# Tuning a helical minibinder against a cupin domain

The starting design is a 93-residue helical minibinder that lies across the β-strands of a cupin domain-containing protein from Paracoccaceae.

Target sequence: MDKPADAAPGASDPVTPGSGIVSRPAPERVVEGDPVFTTWEISEIPAATGFWSGTPGAHRMARDRRTWEQFLLLEGEIELTPEGGATVRHGAGAAVTIPAGFTGIWRTLSPVRKYDVTLAL

Starting binder: SELEKELEKVESKEDLKKYAKVLEKEVKELEKKAKELEKKGMKKKEADKILNSQPAFVAYKFLTQLEKNDLSKFSDEQIKQLKEALKETFKAF

The predicted pose of the binder on its target:
Amino acid sequence: MDKPADAAPGASDPVTPGSGIVSRPAPERVVEGDPVFTTWEISEIPAATGFWSGTPGAHRMARDRRTWEQFLLLEGEIELTPEGGATVRHGAGAAVTIPAGFTGIWRTLSPVRKYDVTLAL
Amino acid sequence: SELEKELEKVESKEDLKKYAKVLEKEVKELEKKAKELEKKGMKKKEADKILNSQPAFVAYKFLTQLEKNDLSKFSDEQIKQLKEALKETFKAF
Repeated sequence: MDKPADAAPGASDPVTPGSGIVSRPAPERVVEGDPVFTTWEISEIPAATGFWSGTPGAHRMARDRRTWEQFLLLEGEIELTPEGGATVRHGAGAAVTIPAGFTGIWRTLSPVRKYDVTLAL
Repeated sequence: SELEKELEKVESKEDLKKYAKVLEKEVKELEKKAKELEKKGMKKKEADKILNSQPAFVAYKFLTQLEKNDLSKFSDEQIKQLKEALKETFKAF
């Protein structure tokens, strides 16, 4: 009753309940710009699923050694640069794996929205 | 839906591969419809947005990307977790 029935905005959009949780990378992790994130957690057990959006900018990532993620980029373009590796560019429609323990730089080239699945390995 | 019924049957890594083939049939029809929209004048970007919002397409992209990883390293528990995540995909889209 609360979320699904309250407002039924455009039927063509993926479900993003509520306003989400707004955050920013820690200041010491910011590489470029002032990237702002919004996170919608849909499910957390047995696997975490959700939506995420980010504004242009770049930040360093250091994923926990057990945290594995796969996401589908719904809108926008990014670049991922693994530490010590080559930069790879992804656009809307790409499915991408962030391996457990990933370290590197996430760069948002244009406003991004993704659907993600996260597992603890 | 029929795709969700087939998903309930998934219990093993081999079942995931079979399910990916089930999704592939639906995805080919979705891609055909997206191409028809482009032929009728829709911009490719708009047609792609519609395609990327279809639950079968989202699930298929996840499974095919997952297959690029070594599935043999995933435990039975993790296969169950992936099954439930796919079920959530059909609810979210």

All structures and binding changes here come from a computational model of the interface, not from measurement. Residues belong to the binder unless marked as the target's.

Helix 4 sets Val58 and Phe62 against a patch that includes target Leu72 and Tyr115. Helix 5 runs past target Pro46, Val117 and Leu119, and the terminal Phe93 rests on target Phe51, Leu74 and Tyr115. Each mutant is compared with the baseline, the best design so far.

## Helix 4 and its surroundings

What happens on changing serine 53 to arginine and glutamine 65 to asparagine? The mutant is predicted to bind more tightly, and it becomes the baseline. Ser53, in helix 3, hardly reached the target, whereas arginine forms salt bridges with target Asp13 and Glu75 and hydrogen-bonds to the backbone of target Leu74. The shorter Asn65 keeps the hydrogen bond to target Thr97 and adds one to target Gln70. Either substitution could be responsible.

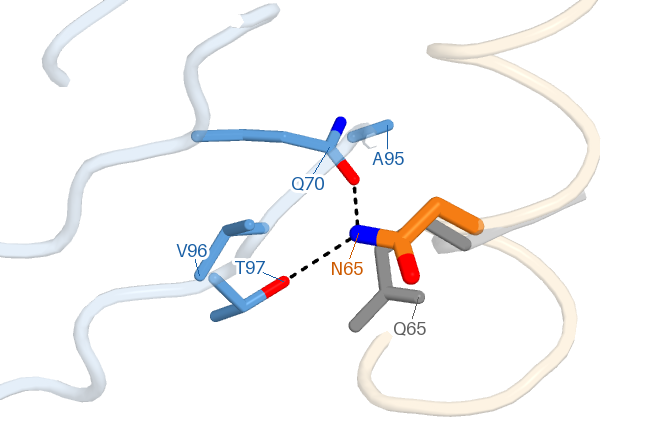
Glutamine 65 to asparagine near target Gln70 and Thr97, with the old side chain gray, the new one orange and target residues blue. Only one of the repeated predictions is pictured each time, with dashes for its possible hydrogen bonds; a bond that most other predictions lack is treated as absent in the text.

How about lysine 33 to arginine with aspartate 70 to glutamate? The ranking is essentially unchanged, so the baseline stays. Both substitutions preserve charge, and neither position holds a steady target contact before or after.

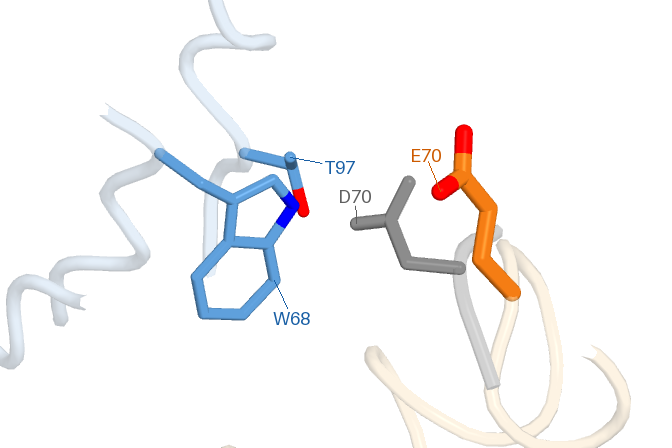
Aspartate 70 to glutamate, with target Trp68 and Thr97.

What do glutamine 54 to phenylalanine and glutamine 78 to valine bring? This mutant ranks worse. Phe54, in a loop, reaches target Gly10, and Val78 meets target Leu121. However, Asn52 and Arg53 lose their hydrogen bonds to the backbone of target Leu74, which may outweigh the added peripheral packing.

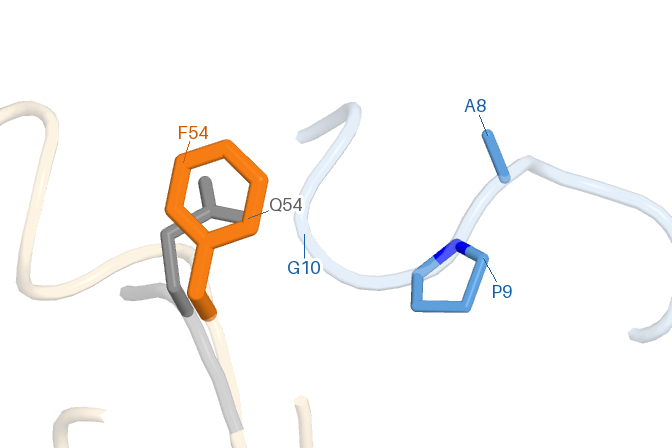
Glutamine 54 to phenylalanine, with target Ala8, Pro9 and Gly10.

What follows from phenylalanine 62 to glutamine, asparagine 65 to alanine and aspartate 70 to serine? Predicted binding is far weaker. Phe62 lay against target Gln70, Phe71, Leu72, Tyr115 and Val117; glutamine retains only the Tyr115 packing and a backbone hydrogen bond. Ala65 cannot make asparagine's side-chain hydrogen bonds, and position 70 stays out of contact. The losses in helix 4 probably both matter.

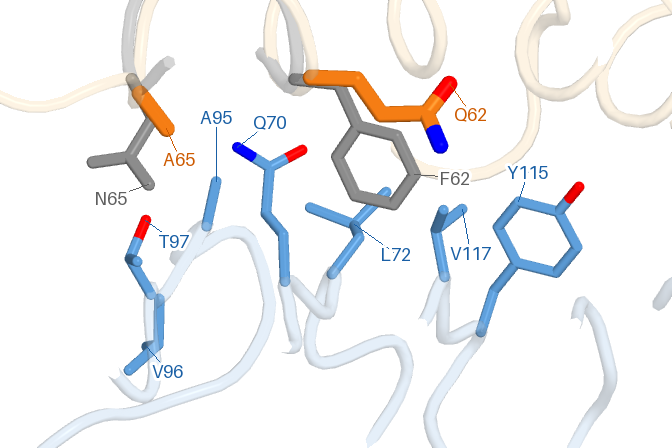
Phenylalanine 62 to glutamine and asparagine 65 to alanine, with target Gln70, Leu72, Thr97 and Tyr115.

How do lysine 61 to isoleucine and glutamine 78 to methionine fare? They rank far worse. Lysine's long chain lay on target Leu72, while the branched isoleucine touches target Ala95 instead. Met78 packs against target Leu121, but Asn52 loses its hold on target Leu74. These shifts only partly explain so large a drop.

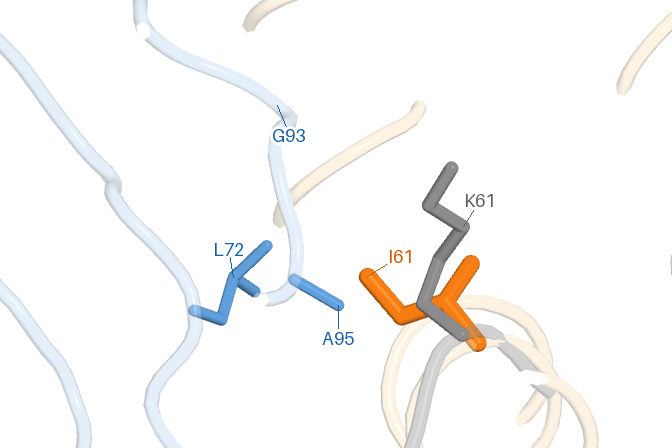
Lysine 61 to isoleucine, with target Leu72, Gly93 and Ala95.

## Position 52 in helix 3

What comes of asparagine 52 to arginine with glutamate 88 to valine? The pair is computed to be favorable and joins the baseline. Arg52 keeps the hydrogen bond to the backbone of target Leu74, reaches target Ala92 and forms a salt bridge with target Glu75. In helix 5, Val88 still touches target Ser43 and adds target Ile42, a natural partner for a nonpolar side chain. The credit cannot be divided.

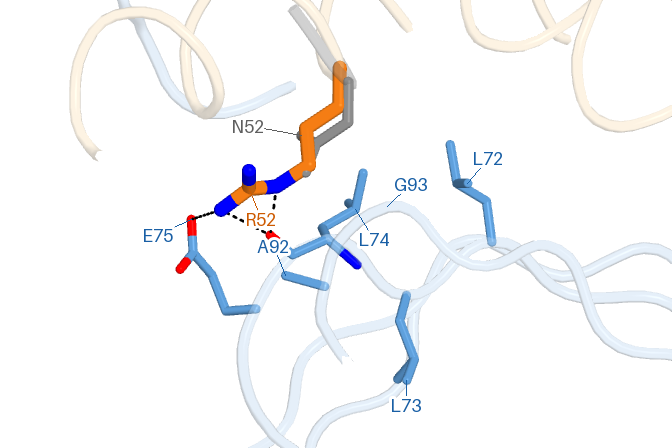
Asparagine 52 to arginine, with target Leu74, Glu75 and Ala92.

And arginine 52 to proline with aspartate 70 to methionine? The mutant is predicted to bind far worse. Proline still packs against target Leu74, but makes neither the hydrogen bond nor the salt bridge, and it may strain the helix. In this baseline Asp70 hydrogen-bonds to target Thr97, a link that methionine also gives up.

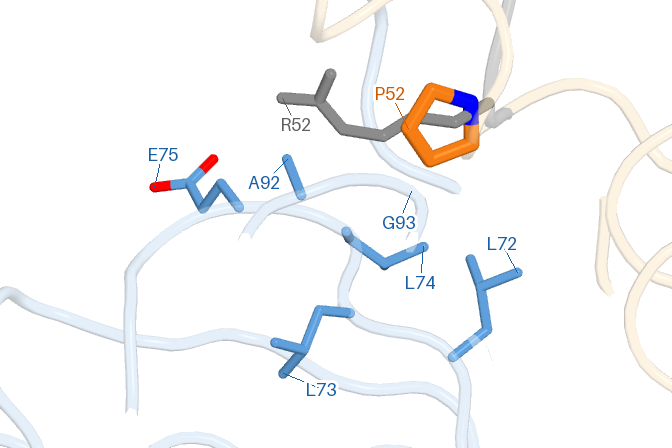
Arginine 52 to proline, with target Leu74, Glu75 and Gly93.

## Along the face of helix 4

What is the effect of asparagine 65 to phenylalanine and leucine 66 to threonine? It is computed to be strongly unfavorable. Phe65 covers target Gln70 and Thr97 without hydrogen-bonding to either. Thr66 bonds to target Gln70 but abandons leucine's packing on target Trp68, and Asp70 also loses its contacts. The polar and nonpolar side chains seem to have ended up in each other's places.

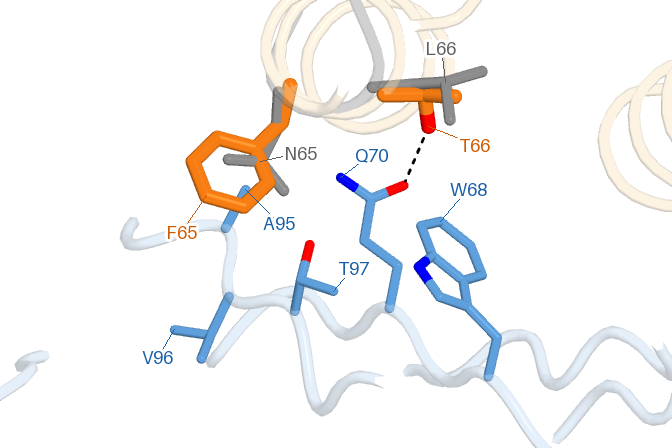
Asparagine 65 to phenylalanine and leucine 66 to threonine, with target Trp68, Gln70 and Thr97.

Where do lysine 61 to methionine, phenylalanine 62 to proline and phenylalanine 93 to tyrosine lead? The mutant ranks far worse, and the model cannot place it reliably on the target. Proline removes a central ring and tends to break helices, making it a likely cause, though the other substitutions also alter interface residues.

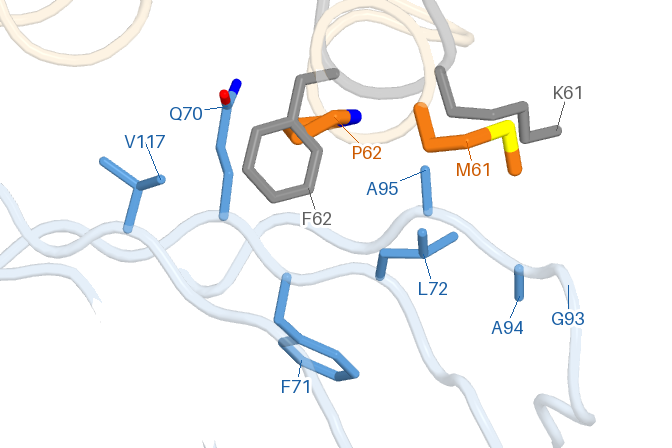
Phenylalanine 62 to proline and lysine 61 to methionine, with target Gln70, Leu72 and Gly93.

What about lysine 61 to alanine, leucine 66 to aspartate and aspartate 70 to glutamine? Binding is predicted to weaken. Ala61 is too short to keep lysine's packing on target Leu72 and Ala95 or its hydrogen bond to the backbone of target Gly93. Asp66 leaves target Trp68, and Gln70 merely grazes that ring while losing the bond to target Thr97.

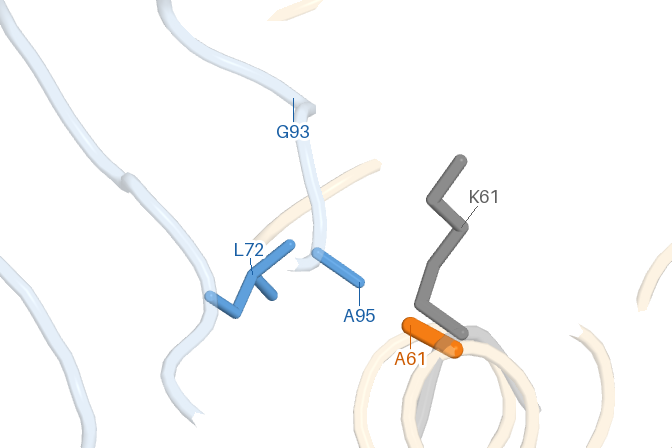
Lysine 61 to alanine, with target Leu72, Gly93 and Ala95.

How does the binder respond to phenylalanine 62 to tyrosine, glutamine 81 to arginine and phenylalanine 93 to serine? It ranks far worse, with no trustworthy bound arrangement. Serine could hardly replace a ring that spanned target Phe51, Leu74 and Tyr115. Still, the central Phe62 and Gln81, which lay on target Pro46, change too, so the cause is uncertain.

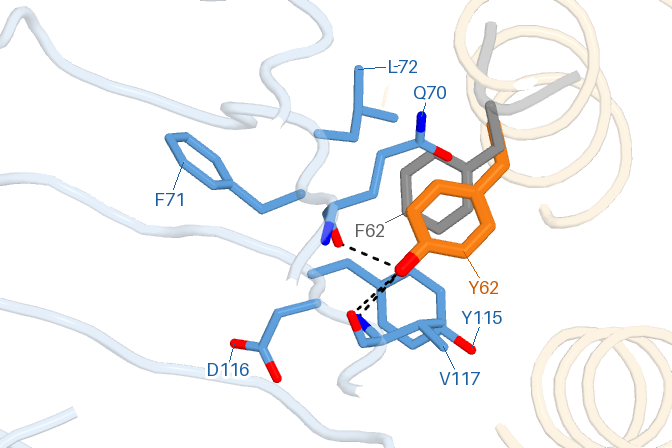
Phenylalanine 62 to tyrosine, with target Gln70, Phe71 and Tyr115.

What results from isoleucine 50 to tyrosine and valine 58 to leucine? Together they are computed to be unfavorable. Tyr50 loses isoleucine's contact with target Ala11, and Leu58 keeps target Leu72 but lets go of target Tyr115. Lys61 and Phe62 also lose some packing, suggesting that the larger side chains disturb how helix 4 sits.

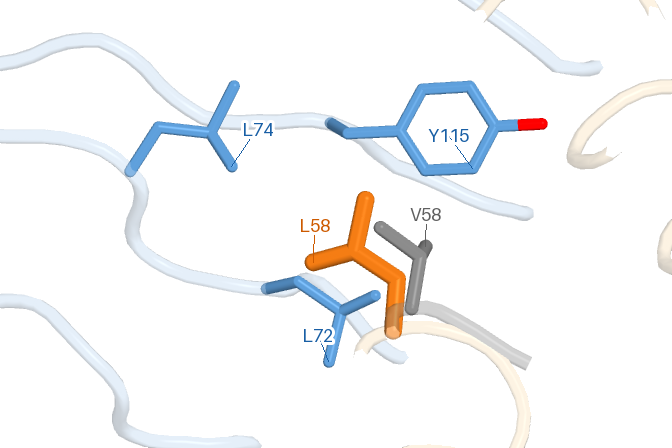
Valine 58 to leucine, with target Leu72, Leu74 and Tyr115.

How does phenylalanine 62 to tyrosine do alongside leucine 66 to serine? The mutant is predicted to bind much more weakly. Tyr62 keeps its packing on target Gln70 and Val117 but loses target Phe71, Leu72 and Tyr115, perhaps because its hydroxyl fits poorly. Ser66 hydrogen-bonds to target Gln70 yet, like threonine, leaves target Trp68.

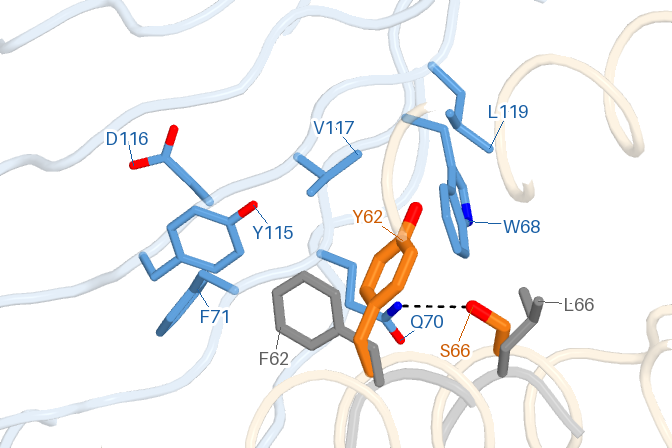
Phenylalanine 62 to tyrosine and leucine 66 to serine, with target Trp68, Gln70 and Tyr115.

And isoleucine 50 to valine with phenylalanine 62 to aspartate? This ranks far worse, and no dependable complex emerges. Valine only trims a peripheral side chain, so the likelier problem is aspartate, which brings a charge to a largely nonpolar patch.

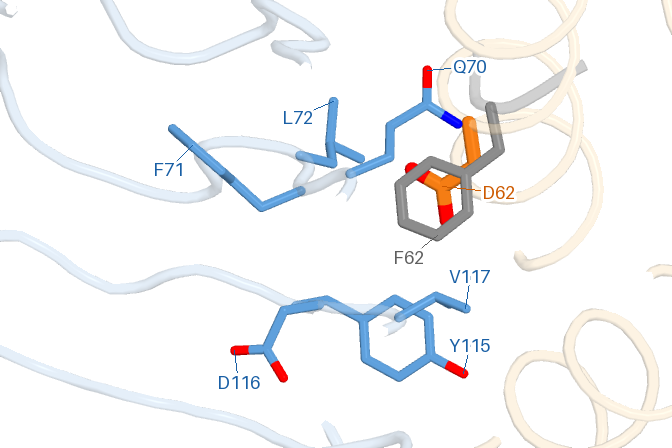
Phenylalanine 62 to aspartate, laid onto the baseline's pose, with target Phe71, Leu72 and Tyr115.

## Helix 5 and the rest of the binding face

What do leucine 63 to alanine, glutamine 78 to lysine and alanine 85 to serine do? The mutant is predicted to bind better, and all three substitutions are carried forward. Ser85 keeps the packing on target Val117 and adds a hydrogen bond to target Thr49. Lys78 lies on target Leu121 and bonds to the backbone of target Ala120, despite the like charge of nearby target Arg66. Position 63 makes no steady contact either way, while Asn69 engages target Trp68 and Thr97. The added polar links plausibly explain the gain.

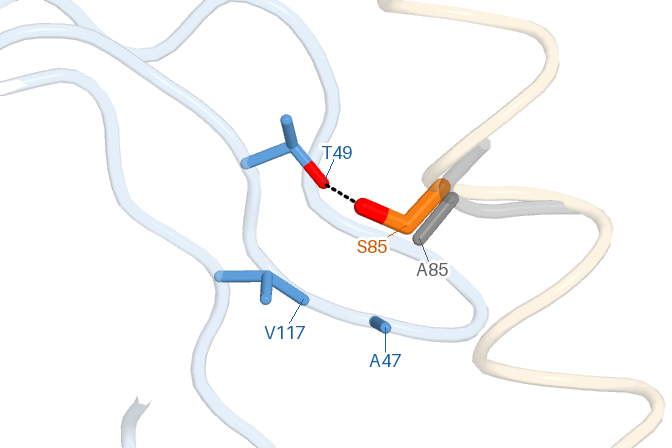
Alanine 85 to serine, with target Ala47, Thr49 and Val117.

What happens with arginine 53 to histidine, phenylalanine 62 to histidine and alanine 92 to leucine? The combination ranks worse. His53 loses the salt bridge to target Glu75. His62 keeps some ring packing and adds hydrogen bonds to the target backbone, but stops packing on target Leu72 and Val117. Asn69 loses its contacts too. Leu92 adds packing on target Ile42 and Tyr115, apparently without compensating.

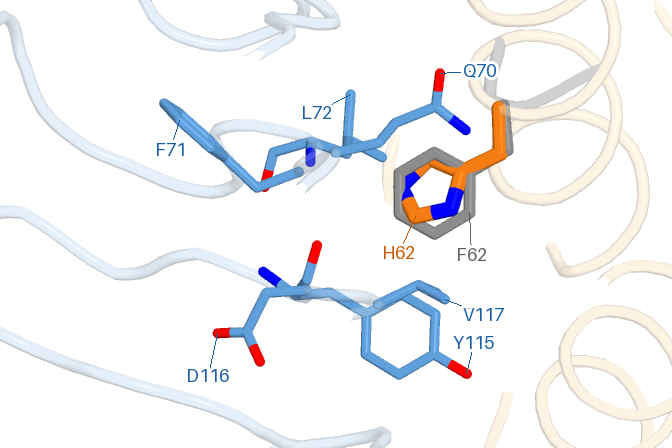
Phenylalanine 62 to histidine, with target Leu72, Tyr115 and Val117.

How about leucine 82 to lysine, glutamate 84 to arginine and alanine 92 to glutamate? Predicted binding is far worse, and the binder's placement becomes uncertain. Leu82 sat among target Trp68, Val117 and Leu119, and Ala92 against target Phe51. Charges probably suit neither site, and reversing the charge beside target Pro46 may contribute.

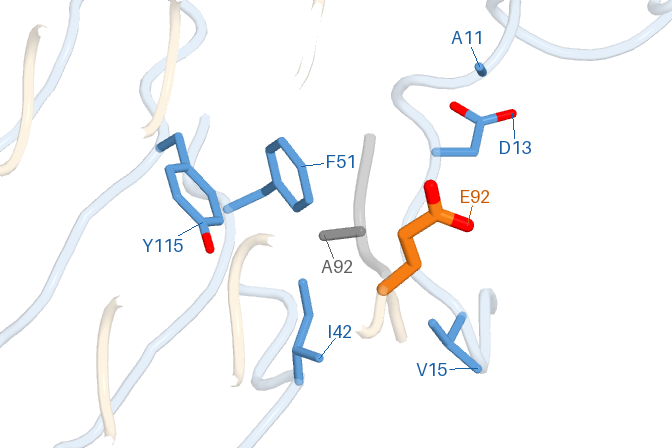
Alanine 92 to glutamate, laid onto the baseline's pose, with target Ile42, Phe51 and Tyr115.

What follows from arginine 52 to leucine and serine 85 to valine? The mutant is computed to be highly unfavorable. Leu52 extends its packing to target Leu72 and Gly93 but loses the hydrogen bond to the backbone of target Leu74, although Arg53 picks one up. Val85 stays on target Val117 but cannot hydrogen-bond to target Thr49. Extra nonpolar contact appears a poor trade for these polar links.

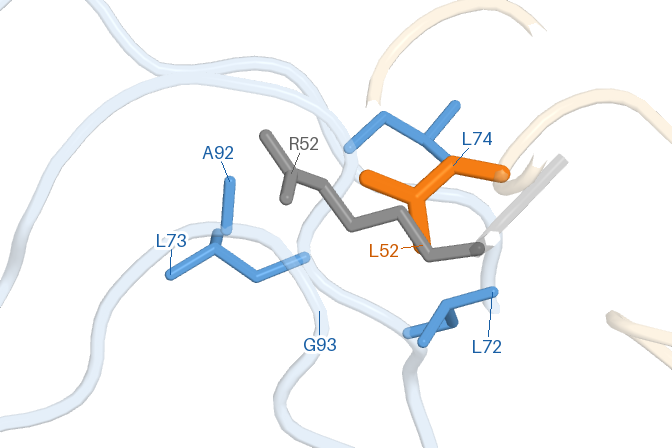
Arginine 52 to leucine, with target Leu72, Leu74 and Gly93.

## What this target wants

The best design carries Arg52, Arg53, Ala63, Asn65, Lys78, Ser85 and Val88. It ranks far better than the start, and its interface is predicted with confidence.

Final binder: SELEKELEKVESKEDLKKYAKVLEKEVKELEKKAKELEKKGMKKKEADKILRRQPAFVAYKFATNLEKNDLSKFSDEKIKQLKESLKVTFKAF

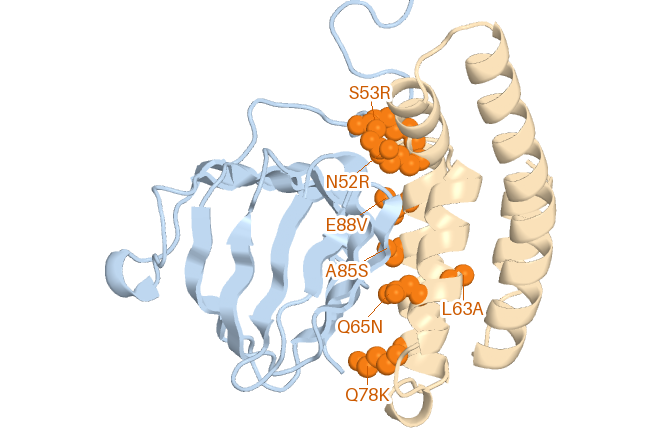
The final complex, with the target pale blue, the binder pale orange and the side chains that differ from the start as orange spheres.

Because substitutions came in groups, preferences at single positions are inferences. The predictions favor a nonpolar center: Phe62 and a compact Val58 over target Leu72 and Tyr115, Leu66 and Leu82 against target Trp68, and Phe93 beside target Phe51. Val88 extends that surface to target Ile42.

Around this center they favor hydrogen-bonding side chains of suitable reach. Arg52, Lys61 and Lys78 combine packing with bonds to the target backbone, and Arg53 pairs with target Glu75. The shorter Asn65 suits target Gln70 and Thr97, and Ser85 suits target Thr49.

The predictions argue against replacing Phe62, even with another ring, and against prolines in the contacting helices, charges on nonpolar patches, and trading these hydrogen bonds for hydrophobic bulk.